The binder covers a surface of Actinomycetes thioredoxin where a beta strand runs beside the C-terminal helix. The strand offers backbone hydrogen bonds and hydrophobic side chains, while the helix presents an arginine among small and nonpolar neighbours. The binder is an antibody Fv. All structures and binding effects described here come from computation, not measurement.

Target sequence: MRLELYTSAFCGACHAARGAVAEAVGLVPALEASEKDVAFSPDEAEARGIEATPTILLTDDDGTELFRAAGVPTVPQLLTAVARHLPGS

Starting design: VH: QVQLVQSGAEVKKPGASVKVSCKASGYTSDISETNWVRQAPRQGLEWMGMIRFSNGKTRYAQKFKDRVTMTRDTSTSTVYMELSSLRSEDTAVYYCARENFAIVNGEEELYWGQGTLVTVSS VL: DIVMTQTPLSLSVTPGQPASISCRSSESFNEYLAELLGYWYLHKPGQPPQLLIYLASTRASGVPDRFSGSGSGTDFTLKISRVEAEDVGVYYCMQDIGNRWTFGGGTKVEIK

This is the structural model for those sequences.
Amino acid sequence: MRLELYTSAFCGACHAARGAVAEAVGLVPALEASEKDVAFSPDEAEARGIEATPTILLTDDDGTELFRAAGVPTVPQLLTAVARHLPGS
Amino acid sequence: QVQLVQSGAEVKKPGASVKVSCKASGYTSDISETNWVRQAPRQGLEWMGMIRFSNGKTRYAQKFKDRVTMTRDTSTSTVYMELSSLRSEDTAVYYCARENFAIVNGEEELYWGQGTLVTVSS
Amino acid sequence: DIVMTQTPLSLSVTPGQPASISCRSSESFNEYLAELLGYWYLHKPGQPPQLLIYLASTRASGVPDRFSGSGSGTDFTLKISRVEAEDVGVYYCMQDIGNRWTFGGGTKVEIK
């Protein structure tokens, strides 16, 4: 599973979003993260329907979008989304 | 405003199948999951399984995995639960619950259907 | 499989008195994450289940502040500071982990 953070150069809330993603990754060892600036990946941002920055996606290993937050979600919201999709017994 | 509307009450004989529908009226995201929960008379709430609306992926409770099938129709925003080989103990109210995982203003949304009574009698 | 052990099975409460319901999860898959995934529902006959508490301690929209939830490790507690007539029903704890909902056995709350 991966958290994908979409940002822009003049995004006031993007620092807070990076902080939330970093904290979530620090608490879940198997969770990966990446950041993409929408100016450097405009076709991907459009294909994923990124309409604002920051936007955070949670995707599985097949690339399926499991969760999306426009703005800055709380760390509990990110962790809950991850835990919902952990491999079950 | 989203509402989940389930199909009407059904009466079935043992050995038959039932298919309950759960349609979202109003806008909802394809980034969502629907869980099915039932309650038999004098019993607790019982989770049956879930379906991911975007790709149709399912997870079933062990108790039902050989008898339950969940499907969805993206064009009508409808989820279906089919329970086969019905028994009298399958008499229950069946609920769908759909959770939206595309949040815009910091809140996740969970909606419940009104419930569908399925009666299995000889 | 996760088992949620809920106690007590029933409560008969004088109006205005407090009530406390406990739930314990058998699973410690990740105790920090399990703690965040505690939910409380109220179910009244003829109505869908009503979400009261999610994320162990967050009240759902429209839920009165006399309801409070807490969690520690695999243990969850729902407290009602002053039980009212409208609080009658069956309360369920639940966990949402690994694409599975697991309910506790329920606690029937009645007014005496």

Numbering is sequential along each chain. Binder residues are marked heavy or light, and all others belong to the target. At the start, heavy Phe101 and heavy Ile103 in CDR-H3 pair with the strand at Arg68 and Ala70. CDR-L1 rests on the helix, and Arg84 forms salt bridges with heavy Glu99, heavy Glu108 and light Asp96.

## Variant 1: both CDR3 loops

If glutamine is introduced in place of heavy Glu99, glutamate in place of heavy Ala102, phenylalanine in place of heavy Val104 and alanine in place of light Gly98, binding is predicted to improve. Light Ala98 keeps the backbone bonds to Ala83 and Arg84 and adds packing against Leu86, while heavy Glu102 settles against Arg68. Heavy Gln99 gives up a salt bridge to Arg84, and heavy Phe104 only grazes Ala70. The added packing may outweigh the lost charge pair, though no swap is tested alone. All four are carried forward.

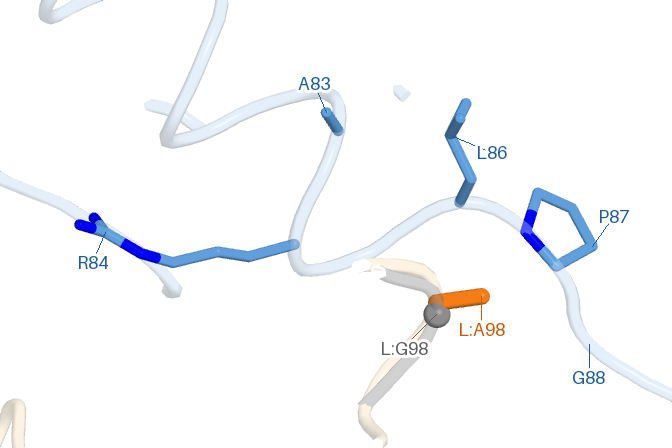
Alanine in place of light Gly98 near Ala83, Arg84 and Leu86, with the old side chain gray, the new one orange and target residues blue. Here and below, any dashes link polar atoms that lie close in one sampled model; the discussion ignores those that don't recur across predictions.

## Variant 2: heavy 31

The prediction for aspartate in place of heavy Ile31 is probably a large loss in affinity against the best design so far. Isoleucine lies along Glu65 through Arg68, whereas aspartate finds no lasting contact, and heavy Phe101 loses its backbone bond to Arg68. A short carboxylate seems poorly suited to a partly nonpolar patch beside acidic Glu65. The swap is dropped.

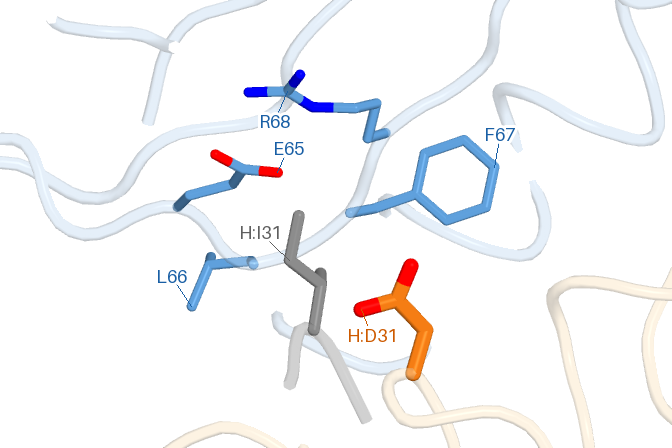
Aspartate in place of heavy Ile31, beside Glu65 through Arg68.

## Variant 3: heavy 52 and 59

Our model suggests that lysine in place of heavy Arg52, with tyrosine in place of heavy Arg59, hinders recognition. Lysine preserves the packing against Leu66 and the hydrogen bond to His85, and tyrosine forfeits only a faint touch on Gly88. Elsewhere, heavy Asn55 gains a bond to Thr64 and light Leu33 leaves Val28. These small shifts do not clearly explain the loss. Both arginines stay.

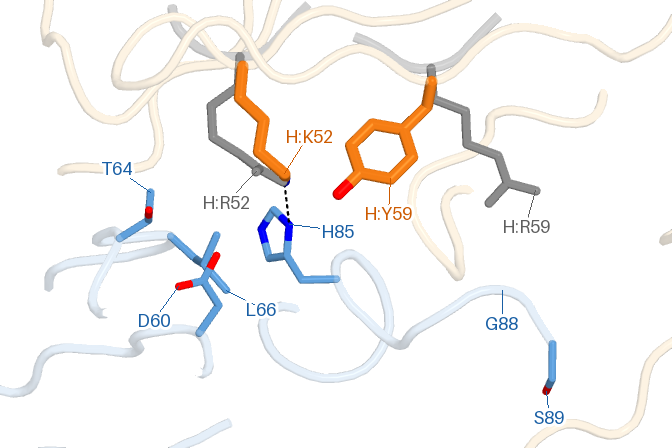
Lysine in place of heavy Arg52 and tyrosine in place of heavy Arg59, with Leu66, His85 and Gly88.

## Variant 4: polar swaps in the CDR3 loops

If aspartates are introduced in place of heavy Gln99 and light Ile97, and threonines in place of heavy Glu107 and light Asn99, binding is expected to weaken greatly. Beforehand, light Ile97 covers Ala83 and Leu86, and light Asn99 bonds to Arg84 and His85. The variant cannot be placed reliably on the target, so its contacts are unknown. Putting a charge against nonpolar surface is one possible cause. None of the swaps is kept.

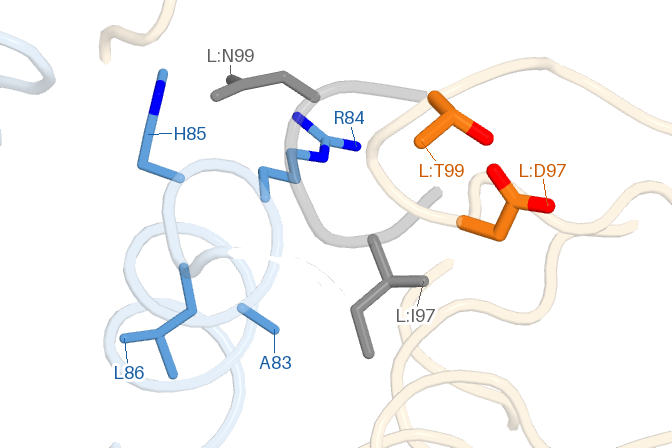
Aspartate in place of light Ile97 and threonine in place of light Asn99, with Ala83 through Leu86.

## Variant 5: heavy 33

For threonine in place of heavy Glu33, the computed reading is probably a gain in affinity. Both side chains merely brush His85, but heavy Phe101 now packs against that histidine. The benefit may be indirect, with a smaller, neutral neighbour letting the two rings meet. Threonine joins the best design so far.

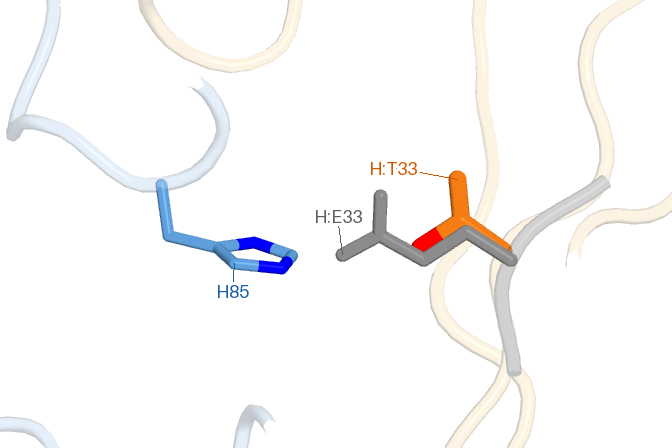
Threonine in place of heavy Glu33, near His85.

## Variant 6: swaps in four loops

Our model suggests that asparagine in place of heavy Ile31, lysine in place of heavy Arg52, alanine in place of heavy Gly106 and aspartate in place of light Leu55 together hinder recognition. In that order, the positions give up packing on the strand, a bond to His85, a backbone bond to Gln77 and packing on Thr80. Heavy Ile103 also loses both backbone bonds to the strand. Heavy Phe104 gains contact with Ala69, Gly71 and Pro73, apparently too little to compensate. The variant is set aside.

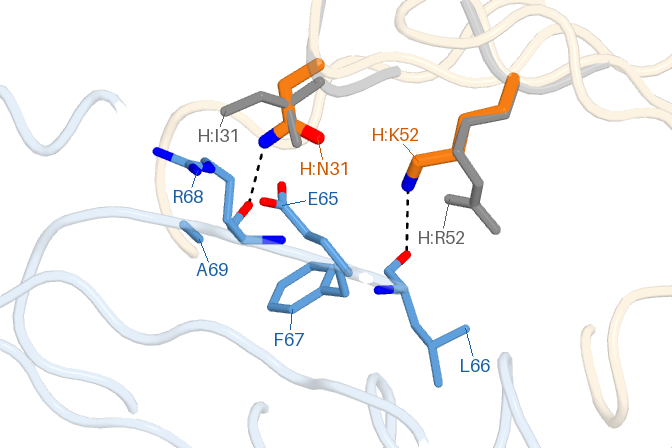
Asparagine in place of heavy Ile31 and lysine in place of heavy Arg52 near Glu65 through Ala69, with the old binder overlaid on the new pose.

## Variant 7: heavy 108 and light 99

If leucine is introduced in place of heavy Glu108 and glutamine in place of light Asn99, modelled binding weakens. Leucine cannot make the salt bridge to Arg84 and finds no other partner. Glutamine retains the backbone bond to Arg84 and rests on His85, but bonds to the Leu86 backbone instead of that histidine. The missing charge pair may be responsible, although the two effects cannot be separated. Neither swap is retained.

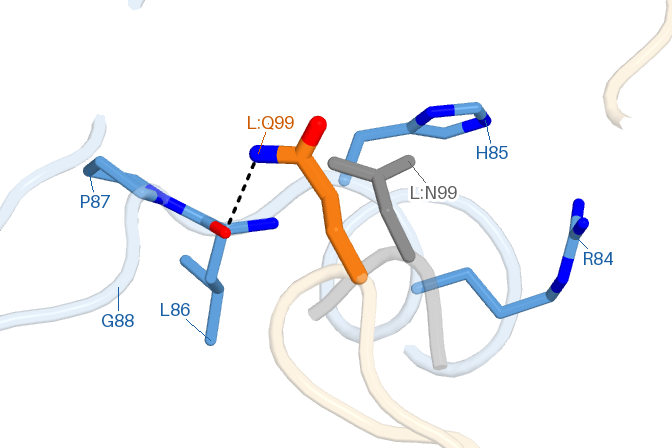
Glutamine in place of light Asn99, with Arg84, His85 and Leu86.

## Variant 8: along the strand and around Arg84

The forecast for methionine in place of heavy Ile31, asparagine in place of heavy Ser54, leucine in place of heavy Gln99 and arginine in place of light Tyr39 is probably a loss in affinity. Methionine still covers the strand, asparagine adds a bond to the Glu65 backbone, and leucine leans on Arg84. Light Arg39, however, replaces a hydrogen bond to Arg84 with a nearby positive charge. Repulsion plausibly outweighs the new contacts, and the set is dropped.

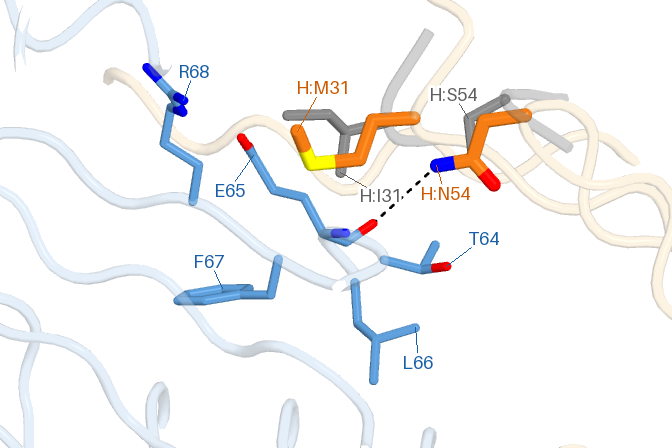
Methionine in place of heavy Ile31 and asparagine in place of heavy Ser54, along Thr64 through Arg68.

## Variant 9: light 99

Our model suggests that aspartate in place of light Asn99 hinders recognition. The two side chains are nearly the same shape, and the bonds to His85 and the Arg84 backbone both survive. Heavy Lys57 loses a salt bridge to Asp62 elsewhere, but the local contacts offer no explanation. Asparagine stays.

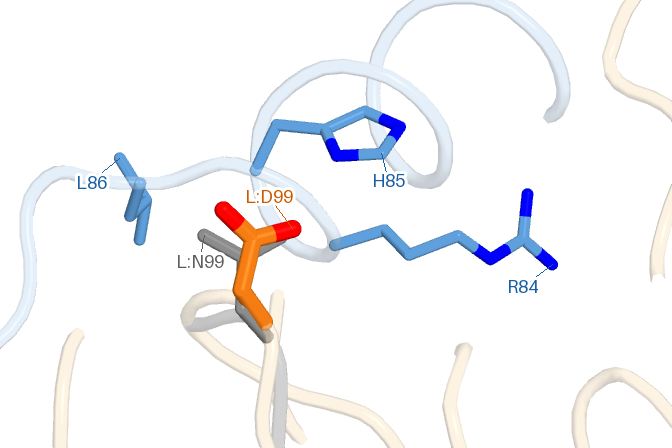
Aspartate in place of light Asn99, beside Arg84, His85 and Leu86.

## Variant 10: heavy 103

If asparagine is introduced in place of heavy Ile103, binding is predicted to weaken. Isoleucine packs against Phe67 and Ala69 while its backbone pairs with Arg68 and Ala70. Asparagine keeps only the bond to Arg68, and heavy Gly106 lets go of Gln77. In this arrangement of the loop, a nonpolar side chain probably helps hold the backbone against the strand. Isoleucine is retained.

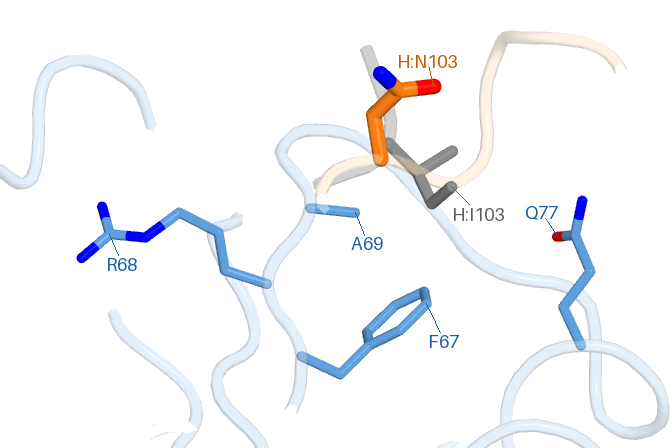
Asparagine in place of heavy Ile103, with Phe67, Arg68, Ala69 and Gln77.

## Variant 11: heavy 102 and 106

The prediction for glutamine in place of heavy Glu102, with threonine in place of heavy Gly106, is probably a loss in affinity. Glutamine still lies against Arg68 but lacks the complementary charge. Threonine loses glycine's backbone bond to Gln77 and gains no packing in return. Either change could contribute, and neither is kept.

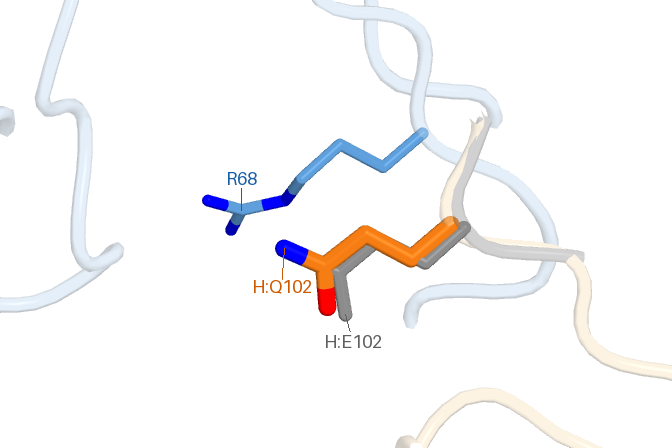
Glutamine in place of heavy Glu102, beside Arg68.

## Variant 12: heavy 106 and 109

Our model suggests that isoleucine in place of heavy Gly106, with aspartate in place of heavy Glu109, enhances recognition. Isoleucine trades the Gln77 bond for packing against Phe67, Ala81 and Arg84, spanning strand and helix as the smaller alanine and threonine do not. Heavy position 109 has no stable contact before or after.

The loop's other contacts shift as well. Heavy Phe104 reaches Ile56 and Phe67, and heavy Gln99 bonds to Arg84, while heavy Glu102 and heavy Ile103 loosen from the strand. Greater burial of nonpolar surface is the likely benefit, though the aspartate may help shape the loop. Both swaps are carried forward.

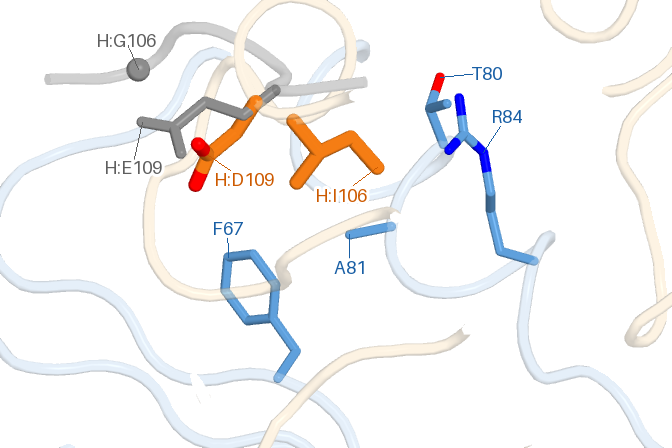
Isoleucine in place of heavy Gly106 and aspartate in place of heavy Glu109, with Phe67, Ala81 and Arg84 and the old binder overlaid on the new pose.

## Variant 13: light 32

If proline is introduced in place of light Tyr32, binding is expected to stay about the same. Tyrosine rests on Leu27 and Leu79, whereas proline makes no persistent contact. That packing therefore seems to contribute little overall. With no gain, the best design so far keeps tyrosine.

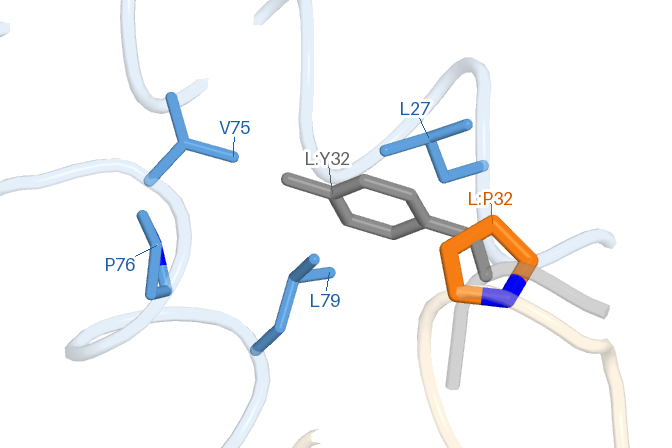
Proline in place of light Tyr32, near Leu27 and Leu79.

## Variant 14: heavy 105

For serine in place of heavy Asn105, the computed reading is probably a large loss in affinity. Neither residue does more than graze Gln77. Yet heavy Phe104 withdraws from Ile56 and Gly71, heavy Gln99 loses its bond to Arg84, and heavy Glu102 and heavy Ile103 return to Arg68. Asparagine may support the loop shape that seats the phenylalanine, and it stays.

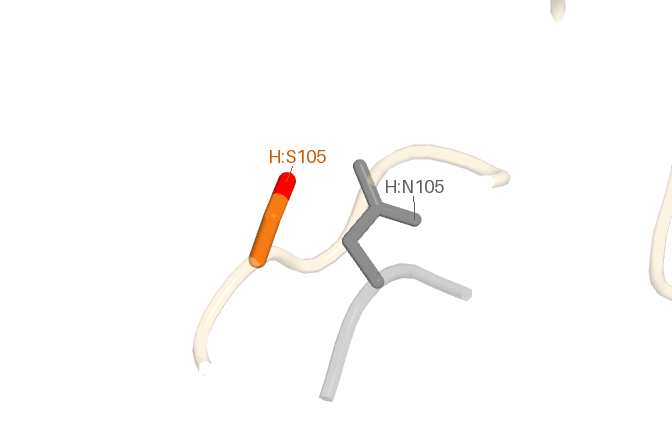
Serine in place of heavy Asn105, with the old binder overlaid on the new pose and no target residue near enough to draw.

## Variant 15: heavy 31 and three light positions

Our model suggests that threonine in place of heavy Ile31, arginine in place of light Tyr32, phenylalanine in place of light Leu37 and histidine in place of light Tyr39 together hinder recognition. Threonine holds Glu65 and Leu66 but not Arg68, arginine only skims Leu27, and phenylalanine preserves the contact with Ala83. Arg84 loses its hydrogen bonds to light position 39 and heavy Gln99, though it gains a salt bridge with heavy Asp109. Thinner packing and the lost bonds may both matter. All four swaps are dropped.

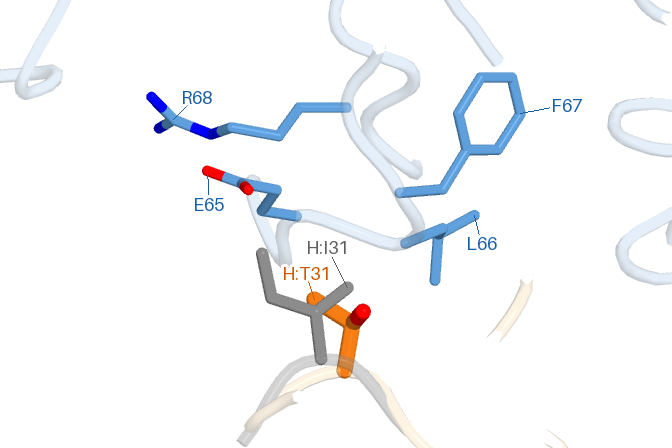
Threonine in place of heavy Ile31, along Glu65 through Arg68.

## Variant 16: heavy 103 and 104

If tyrosine is introduced in place of heavy Ile103 and serine in place of heavy Phe104, modelled binding weakens. Tyrosine engages the target well, restoring backbone pairing with Arg68 and Ala70, covering Phe67 and bonding to Arg84. Serine, however, vacates the broad site that phenylalanine fills among Ile56, Phe67, Val72 and Pro73, and heavy Ile106 slips off Phe67 and Ala81. The added hydrogen bonds apparently cannot repay that lost burial. The pair is set aside.

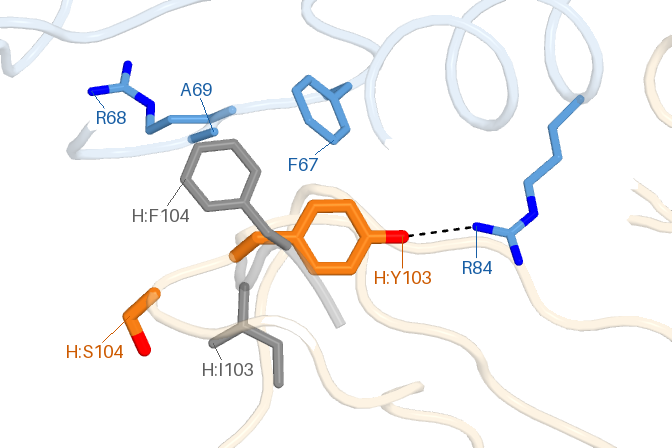
Tyrosine in place of heavy Ile103 and serine in place of heavy Phe104 near Phe67, Arg68 and Arg84, with the old binder overlaid on the new pose.

## Variant 17: heavy 55 and CDR-H3

The forecast for glutamine in place of heavy Asn55, tyrosine in place of heavy Phe101, aspartate in place of heavy Glu102 and glycine in place of heavy Phe104 is probably a large loss in affinity. Glutamine gains packing on Thr64, but tyrosine gives up packing on Arg84, and aspartate only brushes Arg68. Glycine has no side chain to fill the hydrophobic site and may also make the loop more flexible. It is a likely contributor, though not isolated here. None is kept.

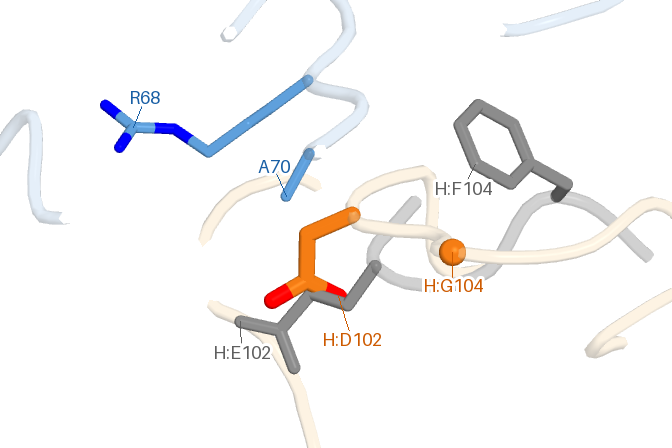
Glycine in place of heavy Phe104 and aspartate in place of heavy Glu102 near Arg68 and Ala70, with the old binder overlaid on the new pose.

## Variant 18: heavy 104 and light 33

Our model suggests that asparagine in place of heavy Phe104, with proline in place of light Leu33, hinders recognition. Proline maintains the contact with Leu79. Asparagine exchanges the ring's extensive packing for a glancing touch on Ala70, and heavy Ile106 leaves Ala81 and Arg84. A small polar amide is presumably a poor substitute in this nonpolar site. Neither swap is retained.

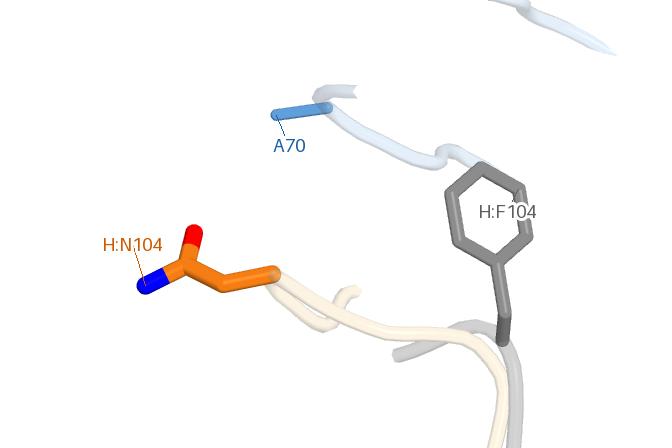
Asparagine in place of heavy Phe104 near Ala70, with the old binder overlaid on the new pose.

## What this surface asks of a binder

The best design overall is variant 12, predicted to bind far better than the starting design. It carries heavy Thr33, heavy Gln99, heavy Glu102, heavy Phe104, heavy Ile106, heavy Asp109 and light Ala98, and its interface is modelled with confidence.

Final design: VH: QVQLVQSGAEVKKPGASVKVSCKASGYTSDISTTNWVRQAPRQGLEWMGMIRFSNGKTRYAQKFKDRVTMTRDTSTSTVYMELSSLRSEDTAVYYCARQNFEIFNIEEDLYWGQGTLVTVSS VL: DIVMTQTPLSLSVTPGQPASISCRSSESFNEYLAELLGYWYLHKPGQPPQLLIYLASTRASGVPDRFSGSGSGTDFTLKISRVEAEDVGVYYCMQDIANRWTFGGGTKVEIK

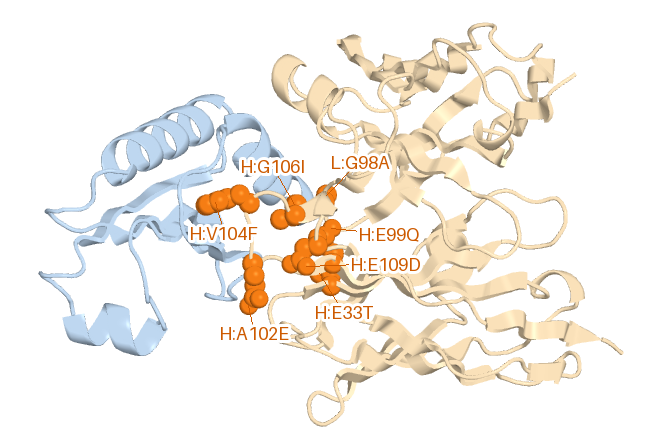
The whole final complex, with the target pale blue, the binder pale orange and side chains that differ from the start as orange spheres.

The predictions favor hydrophobic side chains between the target's strand and helix: an aromatic ring at heavy 104 reaching Ile56 and Phe67, isoleucine at heavy 106 spanning Phe67 and Ala81, and heavy Phe101 against Phe67 and His85. Heavy Ile31 covers the strand, while light Ile97 and light Ala98 cover the end of the helix. Arg84 is best met by acids and hydrogen-bonding partners, here light Asp96, heavy Glu107, heavy Gln99 and light Tyr39. Heavy Thr33 and heavy Asn105 are favored despite scarcely touching the target, probably because they position other residues.

The predictions disfavor aspartate at heavy 31 or light 99, serine at heavy 105 and, while that residue pairs with the strand, asparagine at heavy 103. Variants with several swaps also argue against small or polar residues at heavy 104 and against positive charge beside Arg84. Where the two compete on this surface, buried nonpolar contact appears to be worth more than extra hydrogen bonds.